A methionine sits amid the helices of our site, with an isoleucine and a phenylalanine beside it and charged residues farther out. The target is a glutathione S-transferase C-terminal domain-containing protein from Sphingosinicellaceae, possibly just one domain of it.

Here is its sequence: MNTRRQYPGFALAADARADVRRVEALWEEGLARFGGPWLAGPDWGAADIMFTPVASRFTTYDVALSPAAEGLRQRLMAHPFMAEWCAAAETEGHVLARYER

Our binder is a nanobody, numbered sequentially along the chain: DVQLVESGGGLVNPGGSLRLSCAASGRTDDILLSGWFRQAPGKEREFVVAILSSGSTFDAVSLEGRFTISRDNAKNTVYLQINSLRPEDTAVYYCASLAVDLDDDDRIVGYDLYWGQGTLVTVSS

Structure prediction before any mutation:
């Protein structure tokens, strides 16, 4: 988690702030409705998978969230899938740079 | 309902590039998150990347590596740019979108996940 990183020129625009509020509201509703710890309830699922990049961006930009949404962000960042997804993205880039066909 | 139609797949040489498109129709204003999955022959479907919608600004979520997702809100279309293609990228690529359910006060009361039919990318060996 990079809480000291600053991204000049990446300050949240009005539409990005609106997206953050909508994601926050969806996370709160899913957790309240289904009891957590994941969006559809006790089991990790497709919605949690799709929000993995969003959780990563919220962490990078140090986005302020409600307590429930912050809890989910932390759980998504800690889930083994996050590490697997990040590693796969890096591997795809590195492999191609080395192999002239 | 939301309907998603992928296009842009095809046969490509190793090292080449493709841009896949996912055109959305229906209740597109309710889409919060769109992304790409792929399924290689004999394998489970795997997640590639996702991007949030923006109300007024098209923005790309850039990942280090060969895959770049972007969105054009004026066209209700999400793109996947795949560079430096390899034989192991051969798969059917599926678009997915998560749409929110709103009540009369514009409060989120649920969500639905929608899938396209897929577009085949074949990288010759």
């Amino acid at each position: 988690m990079n809480t000291r990183r600053q991204y000049p020129g990446f300050a949240l625009a009005a539409d990005a702030r609106a997206d953050v509020r909508r994601v926050e509201a969806l996370w709160e509703e899913g957790l309240a409705r289904f009891g957590g710890p994941w969006l559809a309830g006790p089991d990790w699922g497709a919605a949690d998978i799709m929000f993995t990049p969003v959780a990563s961006r919220f962490t990078t930009y140090d986005v302020a969230l409600s307590p429930a949404a912050e809890g989910l962000r932390q759980r998504l960042m800690a889930h083994p899938f996050m590490a697997e997804w990040c590693a796969a993205a890096e591997t795809e880039g590195h492999v191609l740079a080395r192999y002239e066909r | 309902d939301v309907q998603l139609v992928e296009s842009g797949g095809g046969l490509v040489n190793p090292g080449g590039s493709l841009r896949l498109s996912c055109a959305a129709s229906g209740r597109t204003d309710d889409i919060l998150l769109s992304g790409w999955f792929r399924q290689a022959p004999g394998k489970e479907r795997e997640f590639v990347v996702a991007i949030l919608s923006s109300g007024s600004t098209f923005d790309a979520v850039s990942l280090e590596g060969r895959f770049t997702i972007s969105r054009d809100n004026a066209k209700n279309t999400v793109y996947l740019q795949i560079n430096s293609l390899r034989p192991e990228d051969t798969a059917v690529y599926y678009c997915a979108s998560l749409a929110v359910d709103l009540d009369d006060d514009d409060r989120i009361v649920g969500y639905d996940l929608y899938w396209g039919q897929g577009t085949l990318v074949t990288v010759s060996s």

Every structure and outcome here is a computed prediction, and nothing comes from an assay.

At the start, the binder's L33, F37, F47 and A96 gather around that methionine, the target's M50, while CDR3 lies along the helix carrying the target's L26. Each round alters the parent, the best design so far. Changes always name binder residues, and the partners they touch belong to the target.

We begin in CDR3 with V109N, where the valine hydrogen-bonds to R33 through its backbone. Predicted affinity holds level, and we keep the parent. Asparagine makes the same bond, which needs no particular side chain.

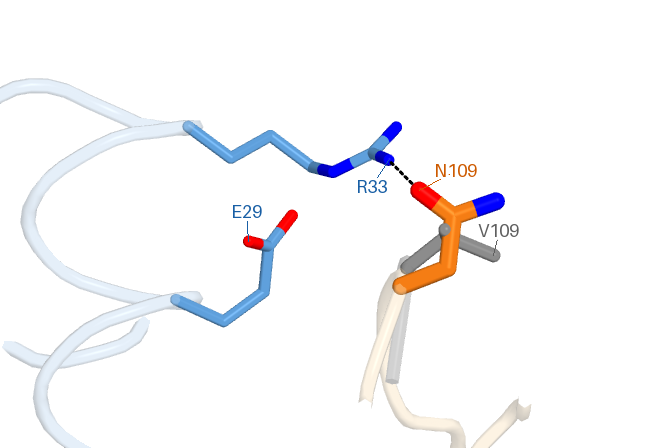
V109N beside the target's E29 and R33, with the old side chain gray, the new one orange and target residues blue. Dashes in these pictures mark polar contacts in a single prediction; the discussion ignores those that don't recur across predictions.

Next comes L98I, at a CDR3 leucine resting on L26 and F51. This design is predicted to bind more tightly and becomes the parent. Isoleucine keeps F51 and trades L26 for A47 and M50, so its earlier branching probably suits this hydrophobic patch.

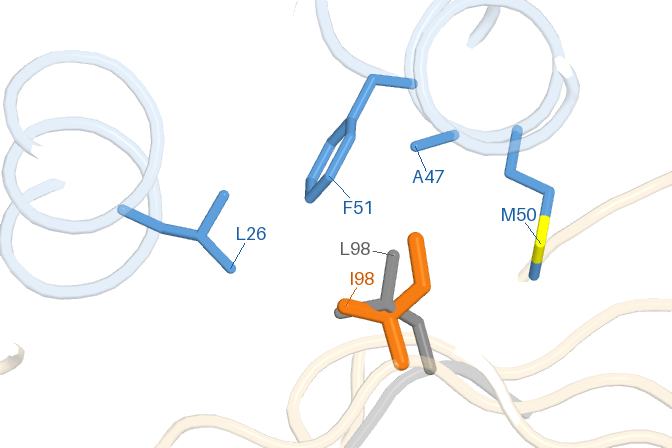
L98I with the target's L26, A47, M50 and F51.

Now take I108V+Y111D, also in CDR3. The isoleucine touches R22 and A25, and the tyrosine covers L26 and A47. Predicted affinity falls. The pose shifts, valine meets A25 and E29, and aspartate keeps L26 but loses A47. Its negative charge lands near E29, a plausible source of repulsion.

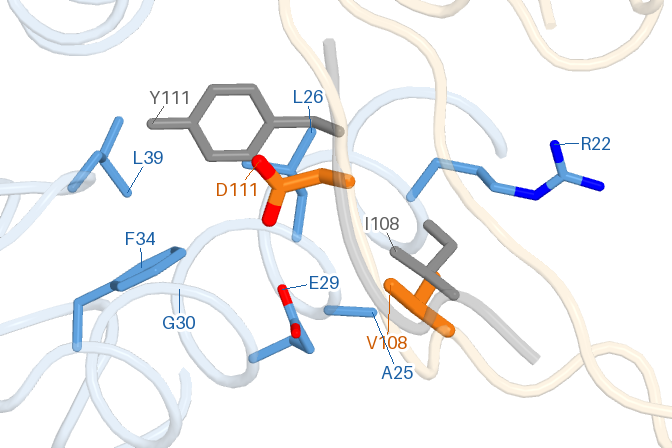
I108V+Y111D near the target's A25, L26 and E29.

In L33T+I98R, CDR1's leucine starts against M50 and F51, and the isoleucine against those and A47. The result is a large predicted loss. The variant cannot be placed reliably on the target. Bringing a hydroxyl and a charge to so greasy a patch is probably costly, though we cannot divide the blame.

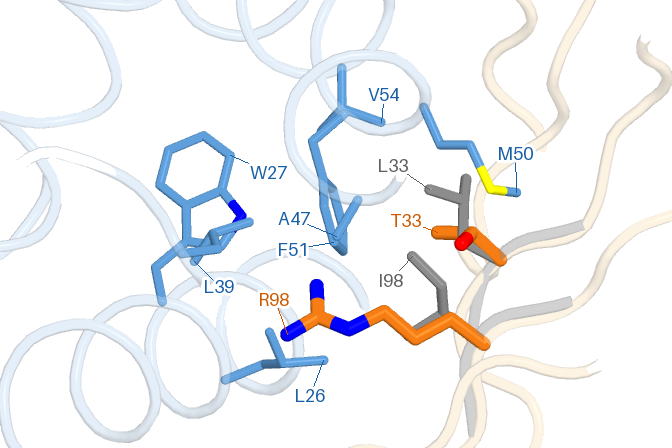
L33T+I98R laid onto the parent's pose, with the target's A47, M50 and F51.

V100G removes a CDR3 side chain that only grazes R22 and L26. The variant is predicted to bind more weakly. Glycine makes no lasting contact, and the pose shifts. So slight a contact hardly explains the loss; perhaps glycine leaves the loop too flexible.

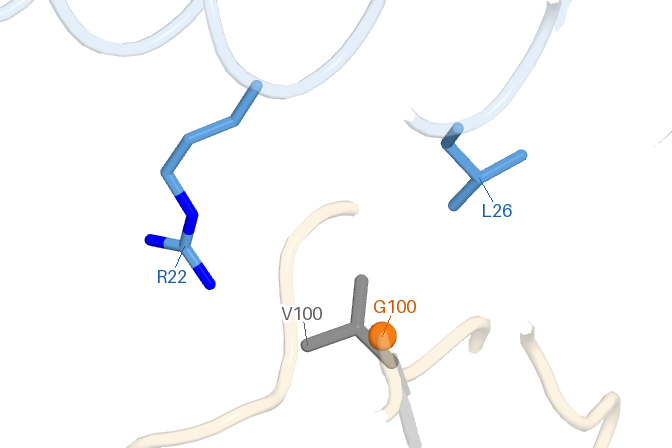
V100G beside the target's R22 and L26.

With I108V+Y111W we return to the isoleucine on R22 and A25 and the tyrosine on L26 and A47. Predicted affinity rises, and both changes go forward. Valine keeps only A25. Tryptophan holds L26 and A47, reaches G30 and L39, and hydrogen-bonds to E29 and, through backbone, to R33. The aspartate round also had I108V, so tryptophan clearly outdoes aspartate, probably by pairing a broad ring with a donor for E29.

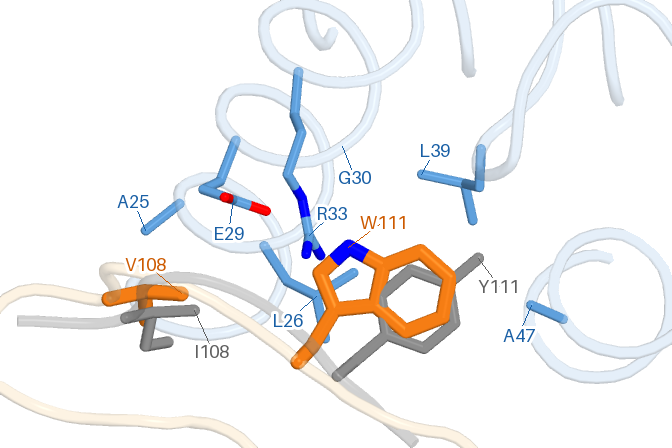
I108V+Y111W among the target's A25, L26, E29, G30, R33, L39 and A47.

F58W+W111Y replaces that tryptophan along with a CDR2 phenylalanine lying on P53, V54 and R57. Here we get a predicted loss. Tyrosine retreats to L26 and A47, without either hydrogen bond. The binder's W58 leaves P53 and V54 for contacts including L12, A16 and Y61, and adds a backbone bond to R57. Either rearrangement could be responsible.

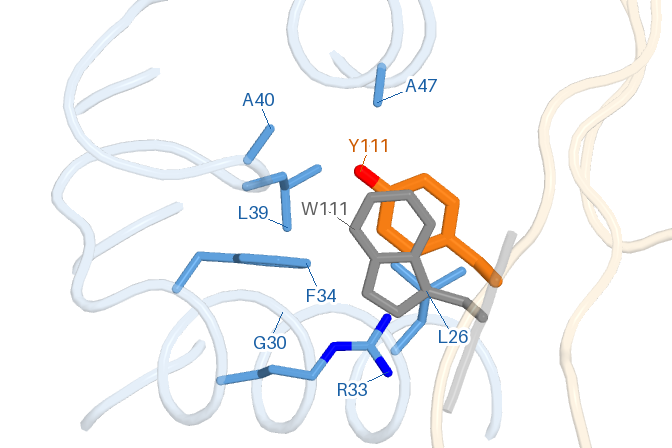
W111Y with the target's L26, G30, R33, L39 and A47.

Then comes V109I, at a valine that now only brushes E29. Predicted binding is essentially unchanged, so the parent stays. Isoleucine brushes E29 too, apparently finding little use for its extra carbon.

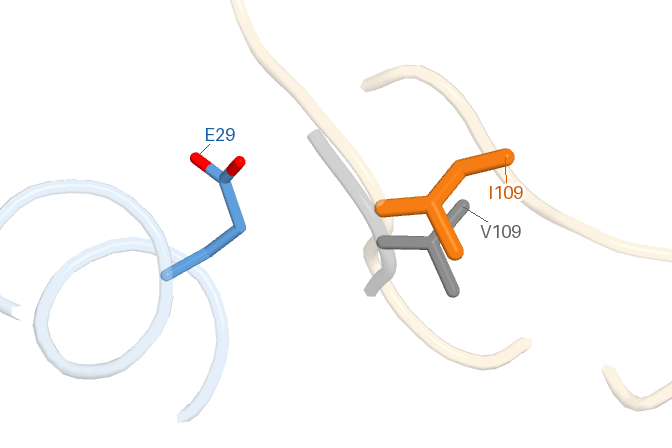
V109I beside the target's E29.

S56T alters a CDR2 serine with no stable partner. We see neither a predicted gain nor a loss. Threonine just reaches R57, presumably too lightly to matter.

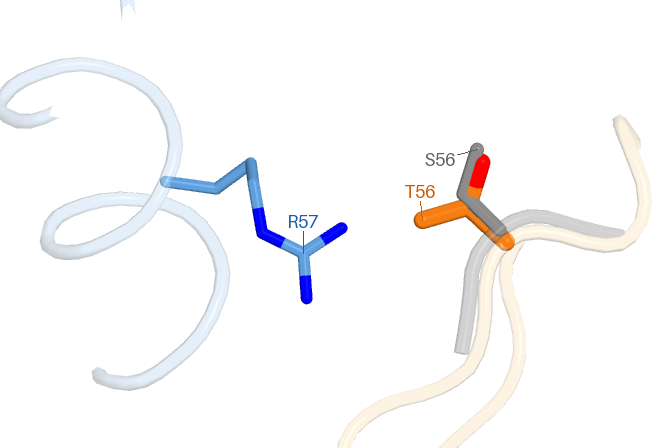
S56T beside the target's R57.

Over in CDR1, we try L32N+G35L. The leucine leans on R22 and V23, and the glycine skims M50. Predicted affinity falls sharply. The binder adopts a different pose, with asparagine hardly touching M50 and the new leucine against A46 and I49. Losing a hydrophobic contact, crowding the region near M50, or both could explain it.

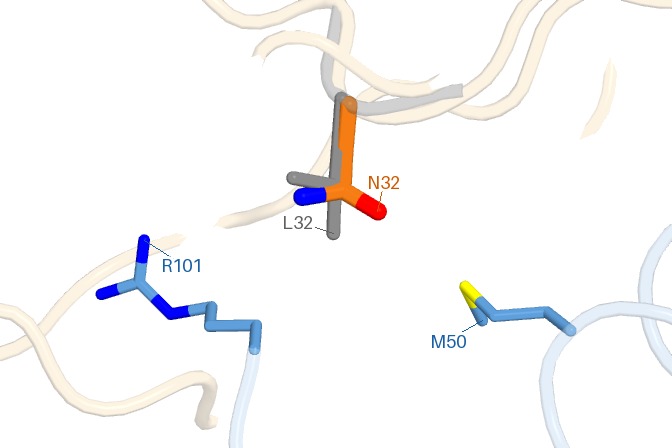
L32N with the target's M50 and R101, the parent laid onto the new pose.

S54T changes a CDR2 serine that hydrogen-bonds to D19. The variant is predicted to bind about as tightly as the parent, which we retain. The pose shifts, but threonine keeps that bond and adds one through backbone, suggesting that either small hydroxyl residue serves.

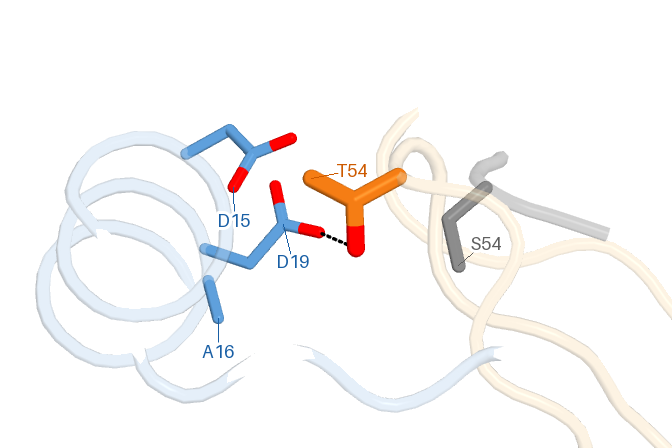
S54T near the target's D15, A16 and D19.

Consider A50G+V109I. The binder's A50, in CDR2, scarcely meets the target's M50, and the valine brushes E29. This pair brings a predicted gain and gives us a new parent. Glycine has no steady contact and isoleucine still only brushes E29, but the binder's S53 gains a hydrogen bond to D19, and its S54 settles against that same residue. Since V109I alone was neutral, glycine probably contributes, alone or in combination, perhaps by letting CDR2 seat differently.

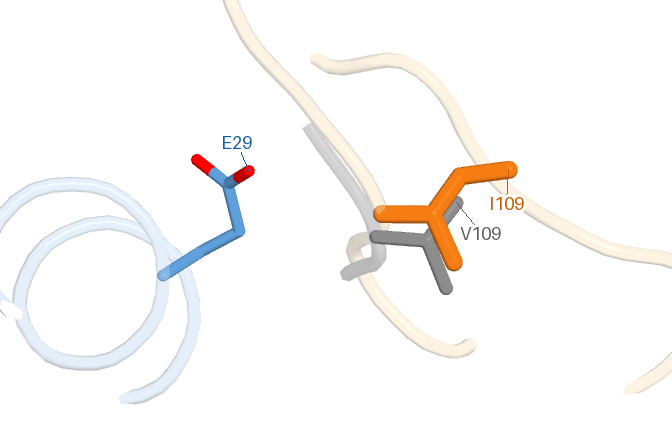
V109I, from A50G+V109I, beside the target's E29.

L52Y+W111L alters a CDR2 leucine touching V54, together with the tryptophan spanning L26 to L39 and A47. The pair is predicted to bind far more weakly. Tyrosine still meets V54, but the new leucine keeps only L26, and in the shifted pose the binder's S53 lets go of D19. Both loops may be paying a price.

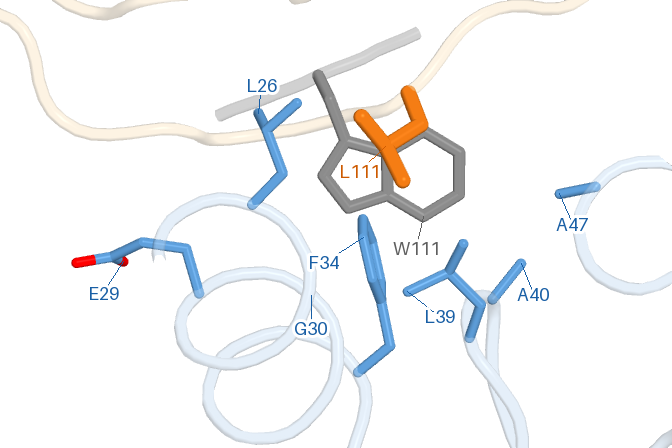
W111L with the target's L26, E29, G30, L39 and A47.

For V108L+W111F, we start from a valine on A25 and the same tryptophan. Predicted affinity drops. Leucine spreads over A25, L26 and E29, while phenylalanine keeps L26, G30 and L39 but loses A47 and both hydrogen bonds. Its ring has no donor for E29, a likely handicap, although leucine may share the blame.

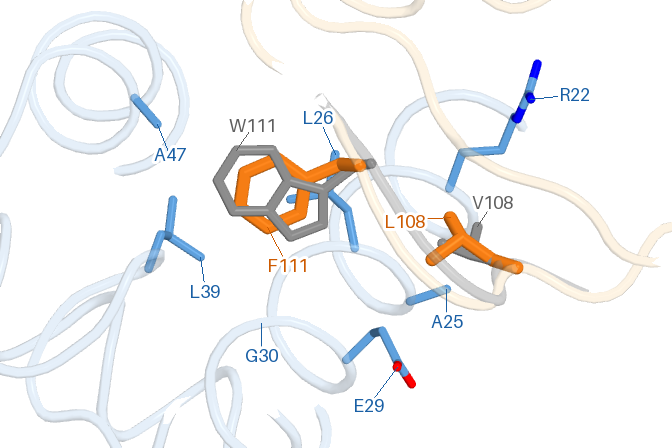
V108L+W111F among the target's A25, L26, E29, G30 and L39.

L52F+W111F again replaces the leucine on V54 and the tryptophan over L26. This time the predicted loss is large. The binder's F111 touches L26, L39 and A47 without hydrogen bonds, and its F52 reaches D19, V23 and V54. The pose shifts, and CDR2 loses hydrogen bonds to D19. With W111F common to this round and the previous one, the steeper fall suggests that a ring at position 52 crowds the loop.

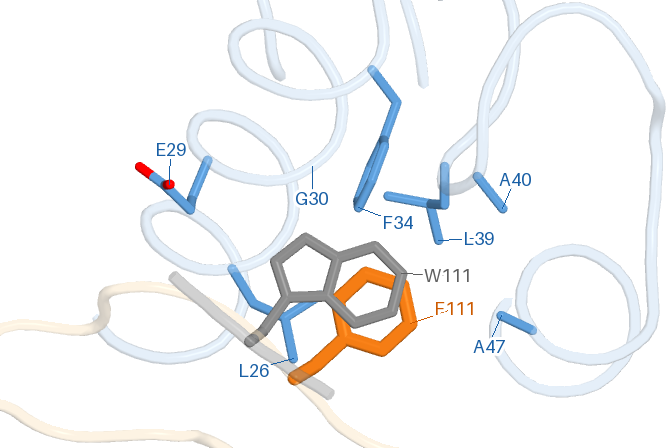
W111F with the target's L26, E29, L39 and A47.

G110N adds a side chain to a CDR3 glycine in faint contact with E29 and R33. Predicted affinity stays about where it was, as does the parent. Asparagine hydrogen-bonds to R33, but such a bond may merely replace one with water.

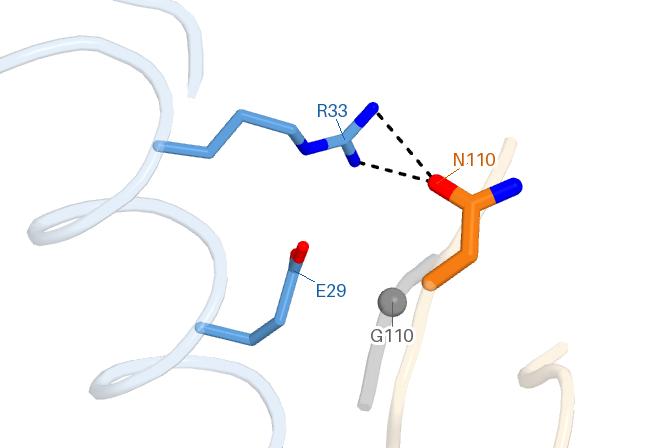
G110N beside the target's E29 and R33.

I98V trims the isoleucine lying on A47, M50 and F51. The predicted outcome is a tie, and isoleucine stays. Valine keeps M50 and F51 but gives up A47, and the binder's W111 loses its backbone bond to R33. Both residues branch at the beta carbon, which may matter more here than length.

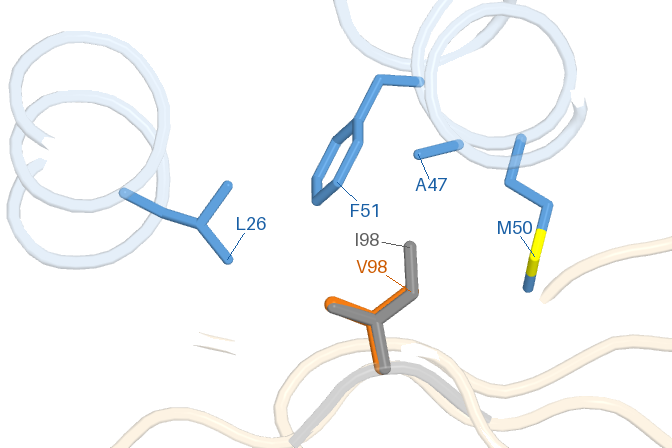
I98V with the target's A47, M50 and F51.

The best design overall therefore carries A50G+L98I+I108V+V109I+Y111W. It is predicted to bind far more tightly than the start, with a confidently modelled interface.

Its sequence is: DVQLVESGGGLVNPGGSLRLSCAASGRTDDILLSGWFRQAPGKEREFVVGILSSGSTFDAVSLEGRFTISRDNAKNTVYLQINSLRPEDTAVYYCASIAVDLDDDDRVIGWDLYWGQGTLVTVSS

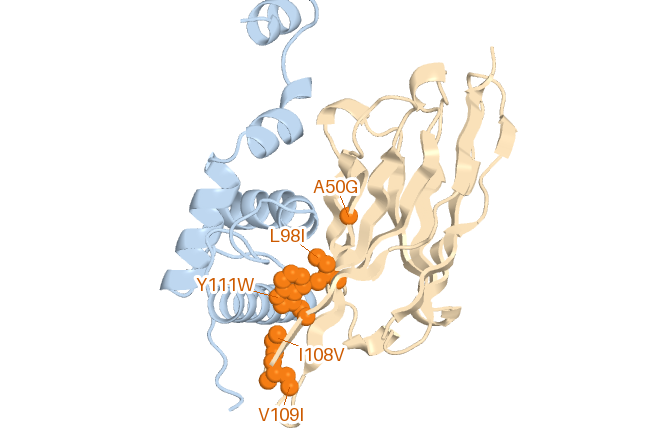
The final complex, with the target pale blue, the binder pale orange and side chains that differ from the start as orange spheres.

So what does this target want? The predictions favor hydrophobic cover around its I49, M50 and F51, supplied by the binder's L33, F37, F47 and A96, with beta-branched isoleucine or valine at position 98. They favor tryptophan at binder position 111, spanning the target's L26, G30, L39 and A47 and bonding to E29, though it was never varied alone. In CDR2, they favor glycine at 50, leucine at 52 and small hydroxyl residues facing the target's D19, with the binder's F58 lying across P53, V54 and R57. Binder positions 56, 109 and 110 look tolerant.

The predictions argue against glycine at binder position 100. More tentatively, since these changes came in pairs, they discourage polar or charged residues at 32, 33 and 98, bulk at 35, aromatic rings at 52, and a negative charge facing the target's E29.